The target is liver-type fatty acid-binding protein.

Target sequence: MSYTGKYEVETQENYDAFLKTIGIPDETIEKGRNFKLVTEVVQNGNDFTWNQIYPGHTVTNKFTIGQESEMETVSGKKFKTTVRLENGKLVVNFENYQHTTEIVDGKLVETSVAGGVTLKKTSKRLA

Starting binder sequence: EDFEILKRTDDGTYLVRYDNHVFTISYNGNKFSLSYADEDFDPEDLEASPFDPSDEAFAILFALADNAEDEDELFQILRLILRLYLLANQ

Computed backbone of the complex, before any changes:
Amino acid sequence: MSYTGKYEVETQENYDAFLKTIGIPDETIEKGRNFKLVTEVVQNGNDFTWNQIYPGHTVTNKFTIGQESEMETVSGKKFKTTVRLENGKLVVNFENYQHTTEIVDGKLVETSVAGGVTLKKTSKRLA
Amino acid sequence: EDFEILKRTDDGTYLVRYDNHVFTISYNGNKFSLSYADEDFDPEDLEASPFDPSDEAFAILFALADNAEDEDELFQILRLILRLYLLANQ
């Protein structure tokens, strides 16, 4: 299965509750819902180019499955990780964090789990 | 928790005190950059966990900062960015 495509966010589970818990005001959370968050993926074999496209802020990561790669968070922090492909899912693990990405019914589904908190984003395919 | 703009530079950089830390925040028109200003290190040298369940929160806050209508709104958003940054580095 190829992940290549352009995806636009349609649902974000637990993000509002999480944002409120860390002190983001409700009105700021509401203003944020008006932004179109787009993910563009180019996959060639095990090589991925992953673009997170936000208004005013774009982050690009390139990685190869099974090989350690230098990656960048949205906030600009650099780290090294190995992305694995497990049962069709892209998986990133750290001691206190797991991120998985998969295609479910043609949609890009991203799940982040840390400290007992689970955040889930579902993005529809634009093309 | 105290938030205070200590300095603004001509290159679009803010020196900010928040929660007993001093930060540098800059924006180049396409990307925001954050770092501890009271330590001699580059954010690129920071060994960070990929744990950032708030990646979407940063994205939203950066977009709001880019679209802030005045300095009061901008500074409120910068305060939220710094709060999130501290939580993400724990």
């Amino acid at each position: 299965m190829s992940y290549t495509g352009k995806y636009e966010v349609e649902t974000q589970e637990n993000y509002d509750a999480f944002l409120k818990t860390i002190g983001i005001p409700d009105e700021t959370i509401e203003k944020g819902r008006n932004f179109k968050l787009v993910t563009e993926v180019v996959q060639n074999g095990n090589d991925f180019t992953w673009n997170q496209i936000y208004p005013g802020h774009t982050v690009t990561n390139k990685f190869t499955i099974g090989q350690e790669s230098e990656m960048e968070t949205v906030s600009g922090k650099k780290f090294k990780t190995t992305v694995r492909l497990e049962n069709g899912k892209l998986v990133v693990n750290f001691e206190n964090y797991q991120h998985t990405t998969e295609i479910v019914d043609g949609k890009l589904v991203e799940t982040s789990v840390a400290g007992g908190v689970t955040l889930k984003k579902t993005s529809k395919r634009l093309a | 928790e105290d938030f205070e703009i200590l300095k603004r530079t001509d290159d679009g950089t803010y020196l900010v005190r928040y929660d007993n830390h001093v930060f540098t925040i800059s924006y180049n028109g396409n990307k925001f950059s954050l770092s501890y200003a009271d330590e001699d290190f580059d954010p690129e040298d920071l060994e960070a966990s990929p744990f950032d369940p708030s990646d979407e929160a940063f994205a939203i806050l950066f977009a709001l900062a880019d679209n802030a209508e005045d300095e009061d709104e901008l500074f409120q958003i910068l305060r939220l960015i710094l709060r999130l940054y501290l939580l993400a580095n724990q």

All structures and binding outcomes described here come from computational prediction, not from measurement.

## Trial 1

Ala48→Glu/Asp55→Asn/Ala65→Leu is expected to leave affinity about the same. In a binder loop, Ala48 only grazes the target, whereas Glu48 hydrogen-bonds to the target's Thr73 and Ser75. In the binder's first helix, Asn55 still packs against target Val74 but loses the aspartate's hydrogen bond to its backbone. Neither residue at binder position 65 makes steady contact. Gains and losses may cancel, and the starting design is kept.

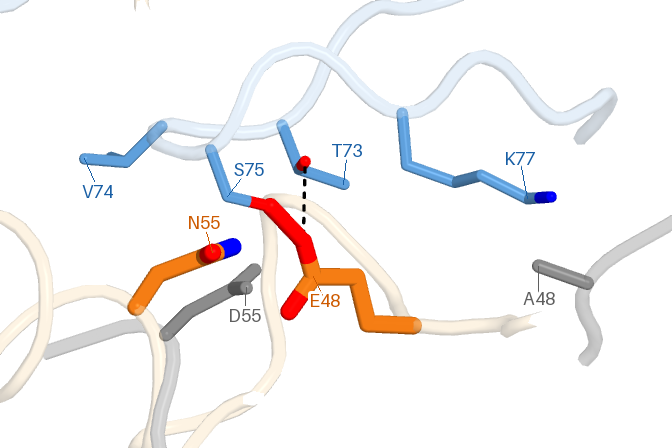
Ala48→Glu and Asp55→Asn near target Thr73, Val74, Ser75 and Lys77, with the old binder overlaid on the new pose, old side chains gray, new ones orange and target residues blue. Only one of the repeated predictions is pictured each time, with dashes for its possible hydrogen bonds; only those that persist from model to model count as bonds in the text.

## Trial 2

The calculation is indifferent to Leu46→Ile. Neither isomer makes lasting contact with the target from this binder loop, and the change is not adopted.

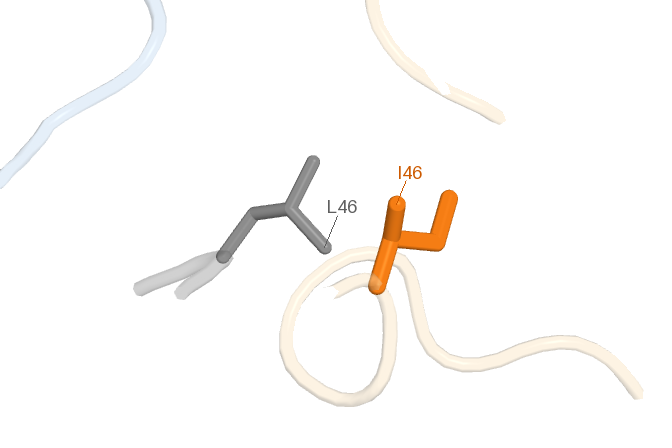
Leu46→Ile, with the old binder overlaid on the new pose and no target residue near enough to draw.

## Trial 3

Pro53→Ala is computed to be neutral. Near the start of the binder's first helix, either residue packs against the target's Phe18, so the proline ring seems dispensable. The starting design remains the best design so far.

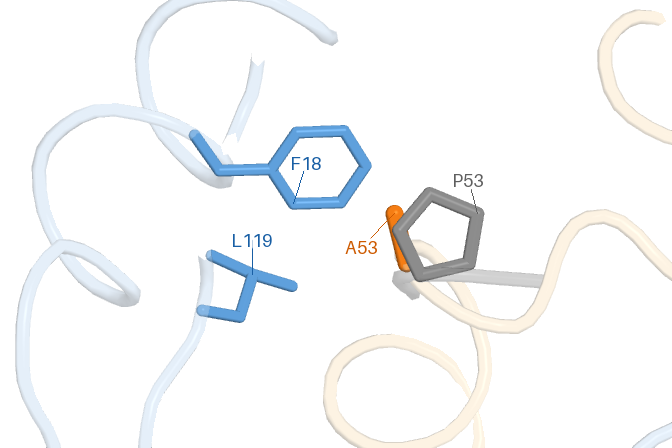
Pro53→Ala beside target Phe18 and Leu119.

## Trial 4

Ala48→Glu/Pro50→Leu/Phe51→Leu is expected to reduce affinity and is discarded. The variant has no reliable pose, so only the original contacts offer clues. Binder Pro50 sits against the target's aromatic Phe79, Phe94 and Tyr97, and Phe51 against Tyr97 and Ala114. Proline stacks well on aromatic rings and stiffens a loop, making its loss a plausible cause, although no change is isolated.

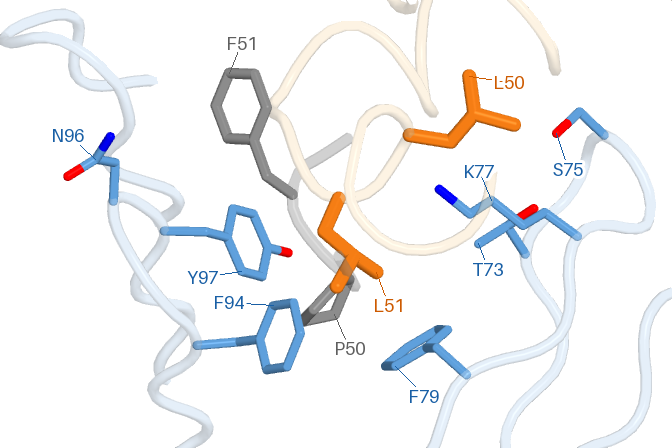
Pro50→Leu and Phe51→Leu near target Phe79, Phe94 and Tyr97.

## Trial 5

The calculation disfavors Ala57→Asn, and alanine stays. From the binder's first helix, its methyl group packs against the target's Leu19. The variant cannot be placed with confidence, but a larger, polar amide probably suits this hydrophobic spot poorly.

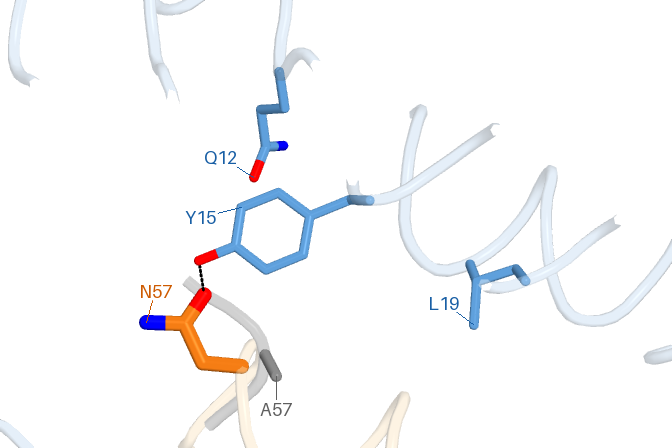
Ala57→Asn near target Gln12, Tyr15 and Leu19.

## Trial 6

Ala48→Ser/Ala57→Glu/Leu87→Ile is computed to be unfavorable and is dropped. No dependable pose emerges. The binder's Ala48 and Leu87 touch the target only lightly, so suspicion falls on Glu57, which would bring a charge up to target Leu19. That inference agrees with the preceding trial, but the three effects cannot be separated.

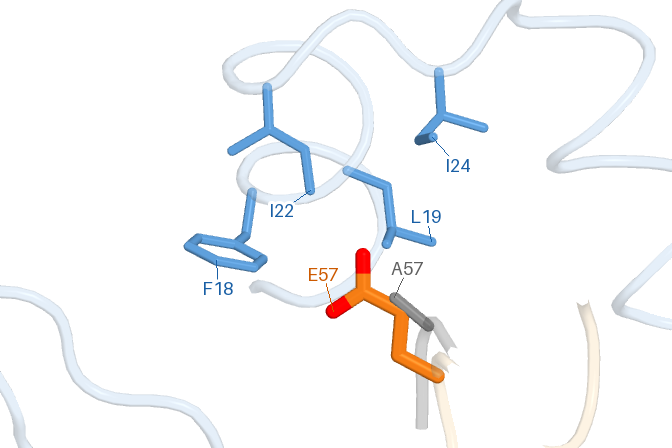
Ala57→Glu, overlaid on the earlier design's pose, near target Phe18, Leu19, Ile22 and Ile24.

## Trial 7

Phe51→Leu/Pro53→Ala/Ile60→Leu is expected to enhance affinity, and becomes the best design so far. Binder Leu51 keeps the contact with target Tyr97 and exchanges Ala114 for Phe79 and Phe94, while Ala53 shifts from target Phe18 to Tyr97. In the first helix, Leu60 adds target Thr28 to the Gly32 contact that isoleucine made.

Leucine also suits a helix better than β-branched isoleucine, which may contribute. Pro53→Ala was neutral alone, but the credit cannot be assigned to any one change.

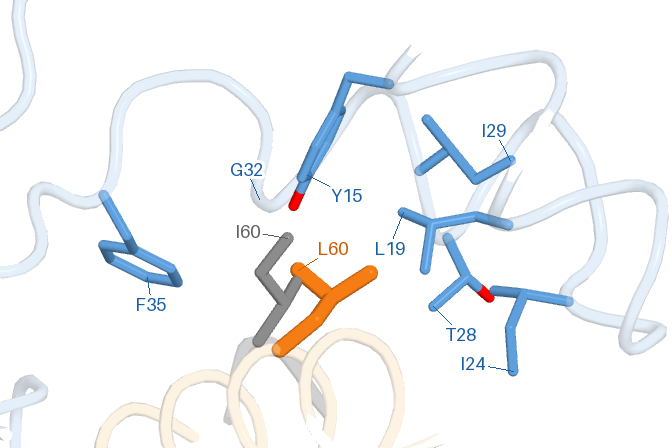
Ile60→Leu among target Thr28, Ile29, Gly32 and Phe35.

## Trial 8

Asn30→Ser/Leu60→Phe/Phe62→Met is disfavored by the calculation and set aside. Before the changes, the binder's loop residue Asn30 pairs its backbone with target Thr58, Leu60 rests on target Thr28 and Gly32, and Phe62 packs against target His57 and Val74. Crowding at position 60 or loss of the flat ring at 62 could matter, but the new pose is too uncertain to tell.

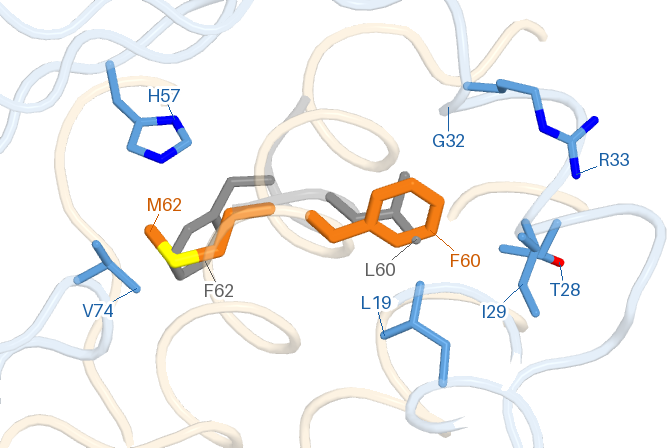
Leu60→Phe and Phe62→Met near target Thr28, Gly32, His57 and Val74.

## Trial 9

Asp55→Asn/Ala57→Leu/Ala59→Leu is expected to reduce affinity sharply and is not kept. In the best design so far, binder Ala57 fits against target Ile22 and Ile24, Ala59 lies on target Tyr54, and Asp55 bonds to the backbone of target Val74. There is no trustworthy new pose, but two leucines may overfill the space around this helix. Asparagine, glutamate and leucine at 57 have all appeared in disfavored designs, suggesting that size matters there.

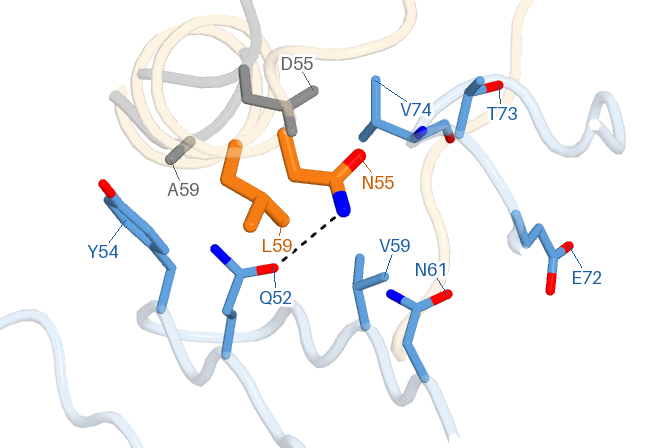
Asp55→Asn and Ala59→Leu near target Tyr54, Thr73 and Val74.

## Trial 10

On its own, Asp55→Asn is computed to be unfavorable, so aspartate is retained. It packs against the target's Thr73 and Val74 and hydrogen-bonds to the Val74 backbone. The variant's placement is unreliable, but a neutral amide is a weaker acceptor than a carboxylate. The same change lost that bond in trial 1, where the accompanying changes may have compensated.

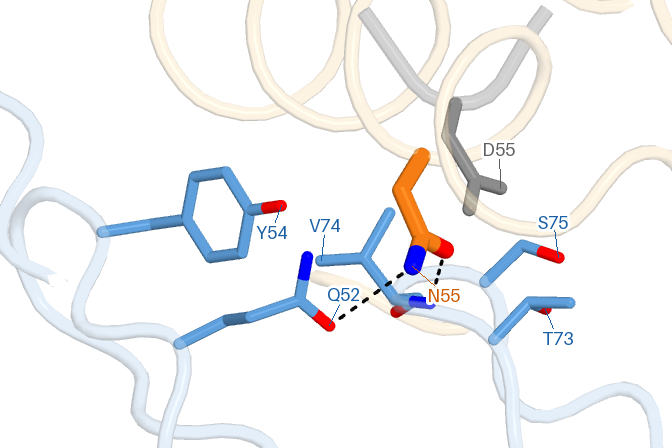
Asp55→Asn beside target Thr73, Val74 and Ser75.

## Trial 11

The calculation strongly disfavors Leu61→Phe, and leucine stays. This residue in the binder's first helix only brushes target Ile24 and Thr28, and the variant yields no credible pose. Such light contacts do not explain so large a penalty, though the ring might disturb the binder's own packing.

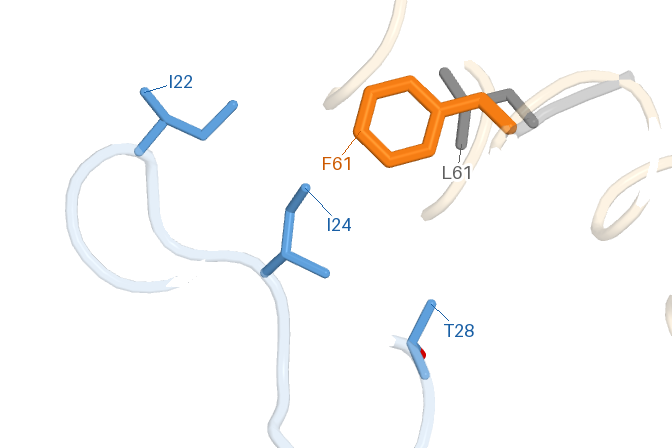
Leu61→Phe near target Ile22, Ile24 and Thr28.

## Trial 12

Tyr85→Arg is expected to reduce affinity and is not carried forward. From the binder's second helix, tyrosine grazes target Ser75, whereas arginine grazes Lys77, a like charge. Farther away, binder Asn30 and Phe32 lose backbone hydrogen bonds to target Thr58 and His57, although Asn30 gains one to Gly56. The cost may come from this loosened strand pairing as much as from local repulsion.

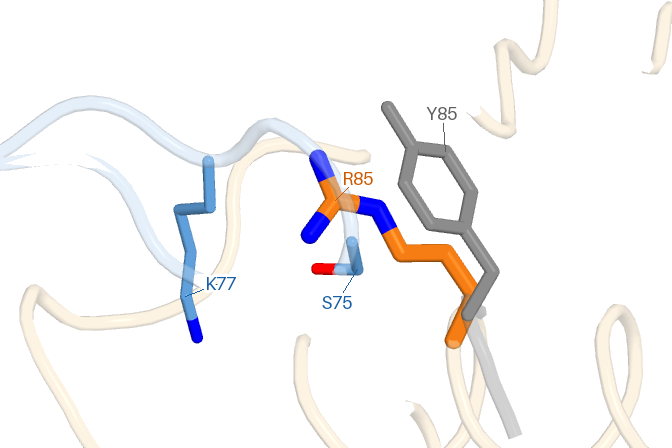
Tyr85→Arg near target Ser75 and Lys77.

## Trial 13

Leu51→Asp is computed to be favorable, giving a new best design so far. The binder's loop residue leaves the target's Phe79, Phe94 and Tyr97 and touches Asn96 instead. Its neighbors gain: binder Asp52 packs against target Phe18 and hydrogen-bonds to His99, and Ala53 reaches target Ile22.

Giving up hydrophobic contact would ordinarily be costly. Here a short polar residue, well suited to loops, seems to let the start of the first helix settle against the target.

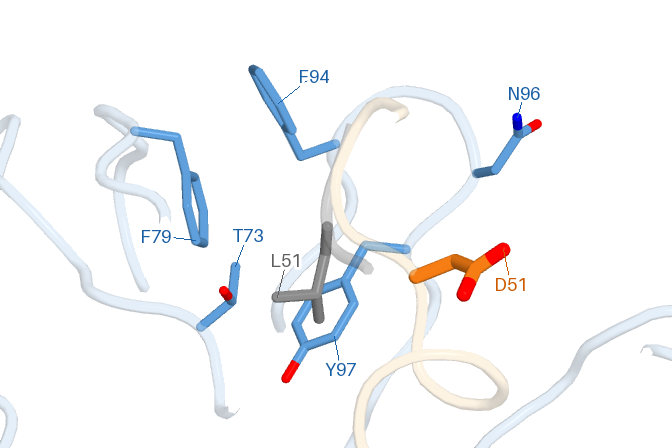
Leu51→Asp near target Phe79, Phe94, Asn96 and Tyr97.

## Trial 14

The calculation favors Tyr27→Lys, which joins the best design so far. On the binder's third strand, tyrosine makes only glancing contact with target Gly56. Lysine packs against that glycine and hydrogen-bonds to its backbone, a plausible fit for a flexible side chain tipped with a donor. Binder Asn30 also gains contact with target His57, and Asn89 a hydrogen bond to target Lys77.

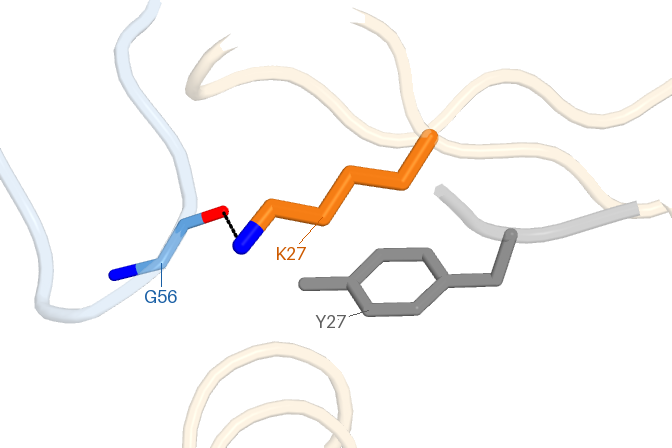
Tyr27→Lys beside target Gly56.

## Trial 15

Asp51→Leu is expected to reduce affinity greatly, and aspartate is kept. In the current pose, Asp51 merely skims target Ala114, while leucine packs against Thr73, Phe79, Phe94 and Tyr97. However, binder Pro50 loses target Tyr97, and Asp52 loses both Phe18 and its hydrogen bond to His99. This reversal of trial 13 supports the inference that leucine makes its contacts at the expense of more valuable ones next door.

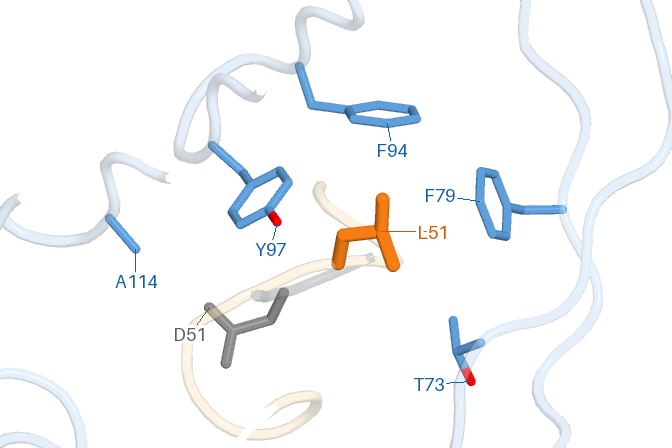
Asp51→Leu near target Thr73, Phe79, Phe94, Tyr97 and Ala114.

## Trial 16

Phe32→Trp/Ala59→Arg/Leu60→Phe is computed to be highly unfavorable and is rejected. On the binder's fourth strand, Phe32 packs against target Gly56 and His57 and makes a backbone hydrogen bond to His57, whereas tryptophan only grazes Val74. Binder Arg59 gains a hydrogen bond to target Gln52, and Phe60 extends to target Leu19 and Ile24.

Meanwhile, binder Asn30 and Asp52 lose their hydrogen bonds to target Thr58 and His99. The added bulk may shift the binder off these anchors, though no single change can be blamed.

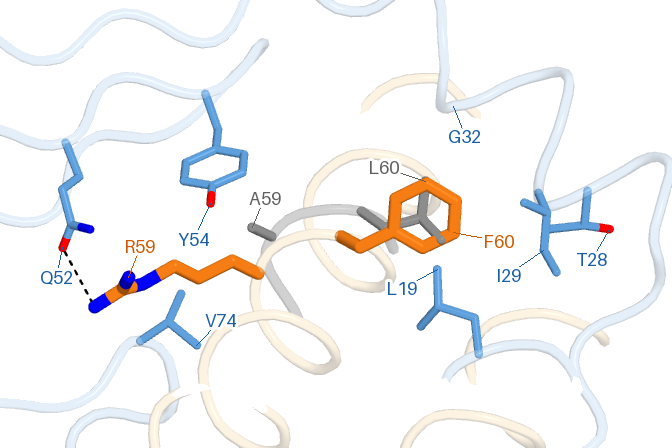
Ala59→Arg and Leu60→Phe near target Leu19, Thr28, Gly32, Gln52 and Tyr54.

## What the predictions favor

The best design overall comes from trial 14 and carries Tyr27→Lys/Phe51→Asp/Pro53→Ala/Ile60→Leu. Its interface is predicted with confidence, and its expected affinity is far higher than that of the starting design.

Final binder sequence: EDFEILKRTDDGTYLVRYDNHVFTISKNGNKFSLSYADEDFDPEDLEASPDDASDEAFALLFALADNAEDEDELFQILRLILRLYLLANQ

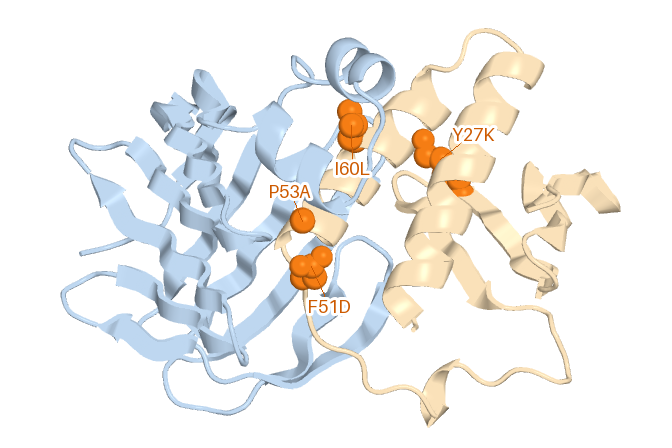
The final complex, with the target pale blue, the binder pale orange and side chains that differ from the start as orange spheres.

The binder's first helix carries most of the modelled interface. The predictions favor small residues at 57, against target Ile22 and Ile24, and probably at 59, against target Tyr54. Medium-sized aliphatic residues suit binder positions 60 and 64, near target Thr28, and Phe62 covers target His57 and Val74. Acidic side chains provide anchors: binder Asp52 bonds to target His99 and Ser112, Asp55 to the Val74 backbone, and Glu56 to Lys121.

In the preceding binder loop, the favored arrangement is Pro50 against the target's Phe79, Phe94 and Tyr97, followed by aspartate at 51. Along the binder's strands, it is a lysine at 27 donating to the backbone of target Gly56, with Asn30 and Phe32 paired to target Thr58 and His57.

The changes to avoid are leucine in place of Asp51, asparagine at 55, larger residues at 57, phenylalanine at 61 and arginine at 85. Extra bulk at 32, 59 and 60 is also suspect, though it is tested only in combination. Against this target, the calculation tends to favor side chains that let their neighbors stay seated over those that simply touch more surface.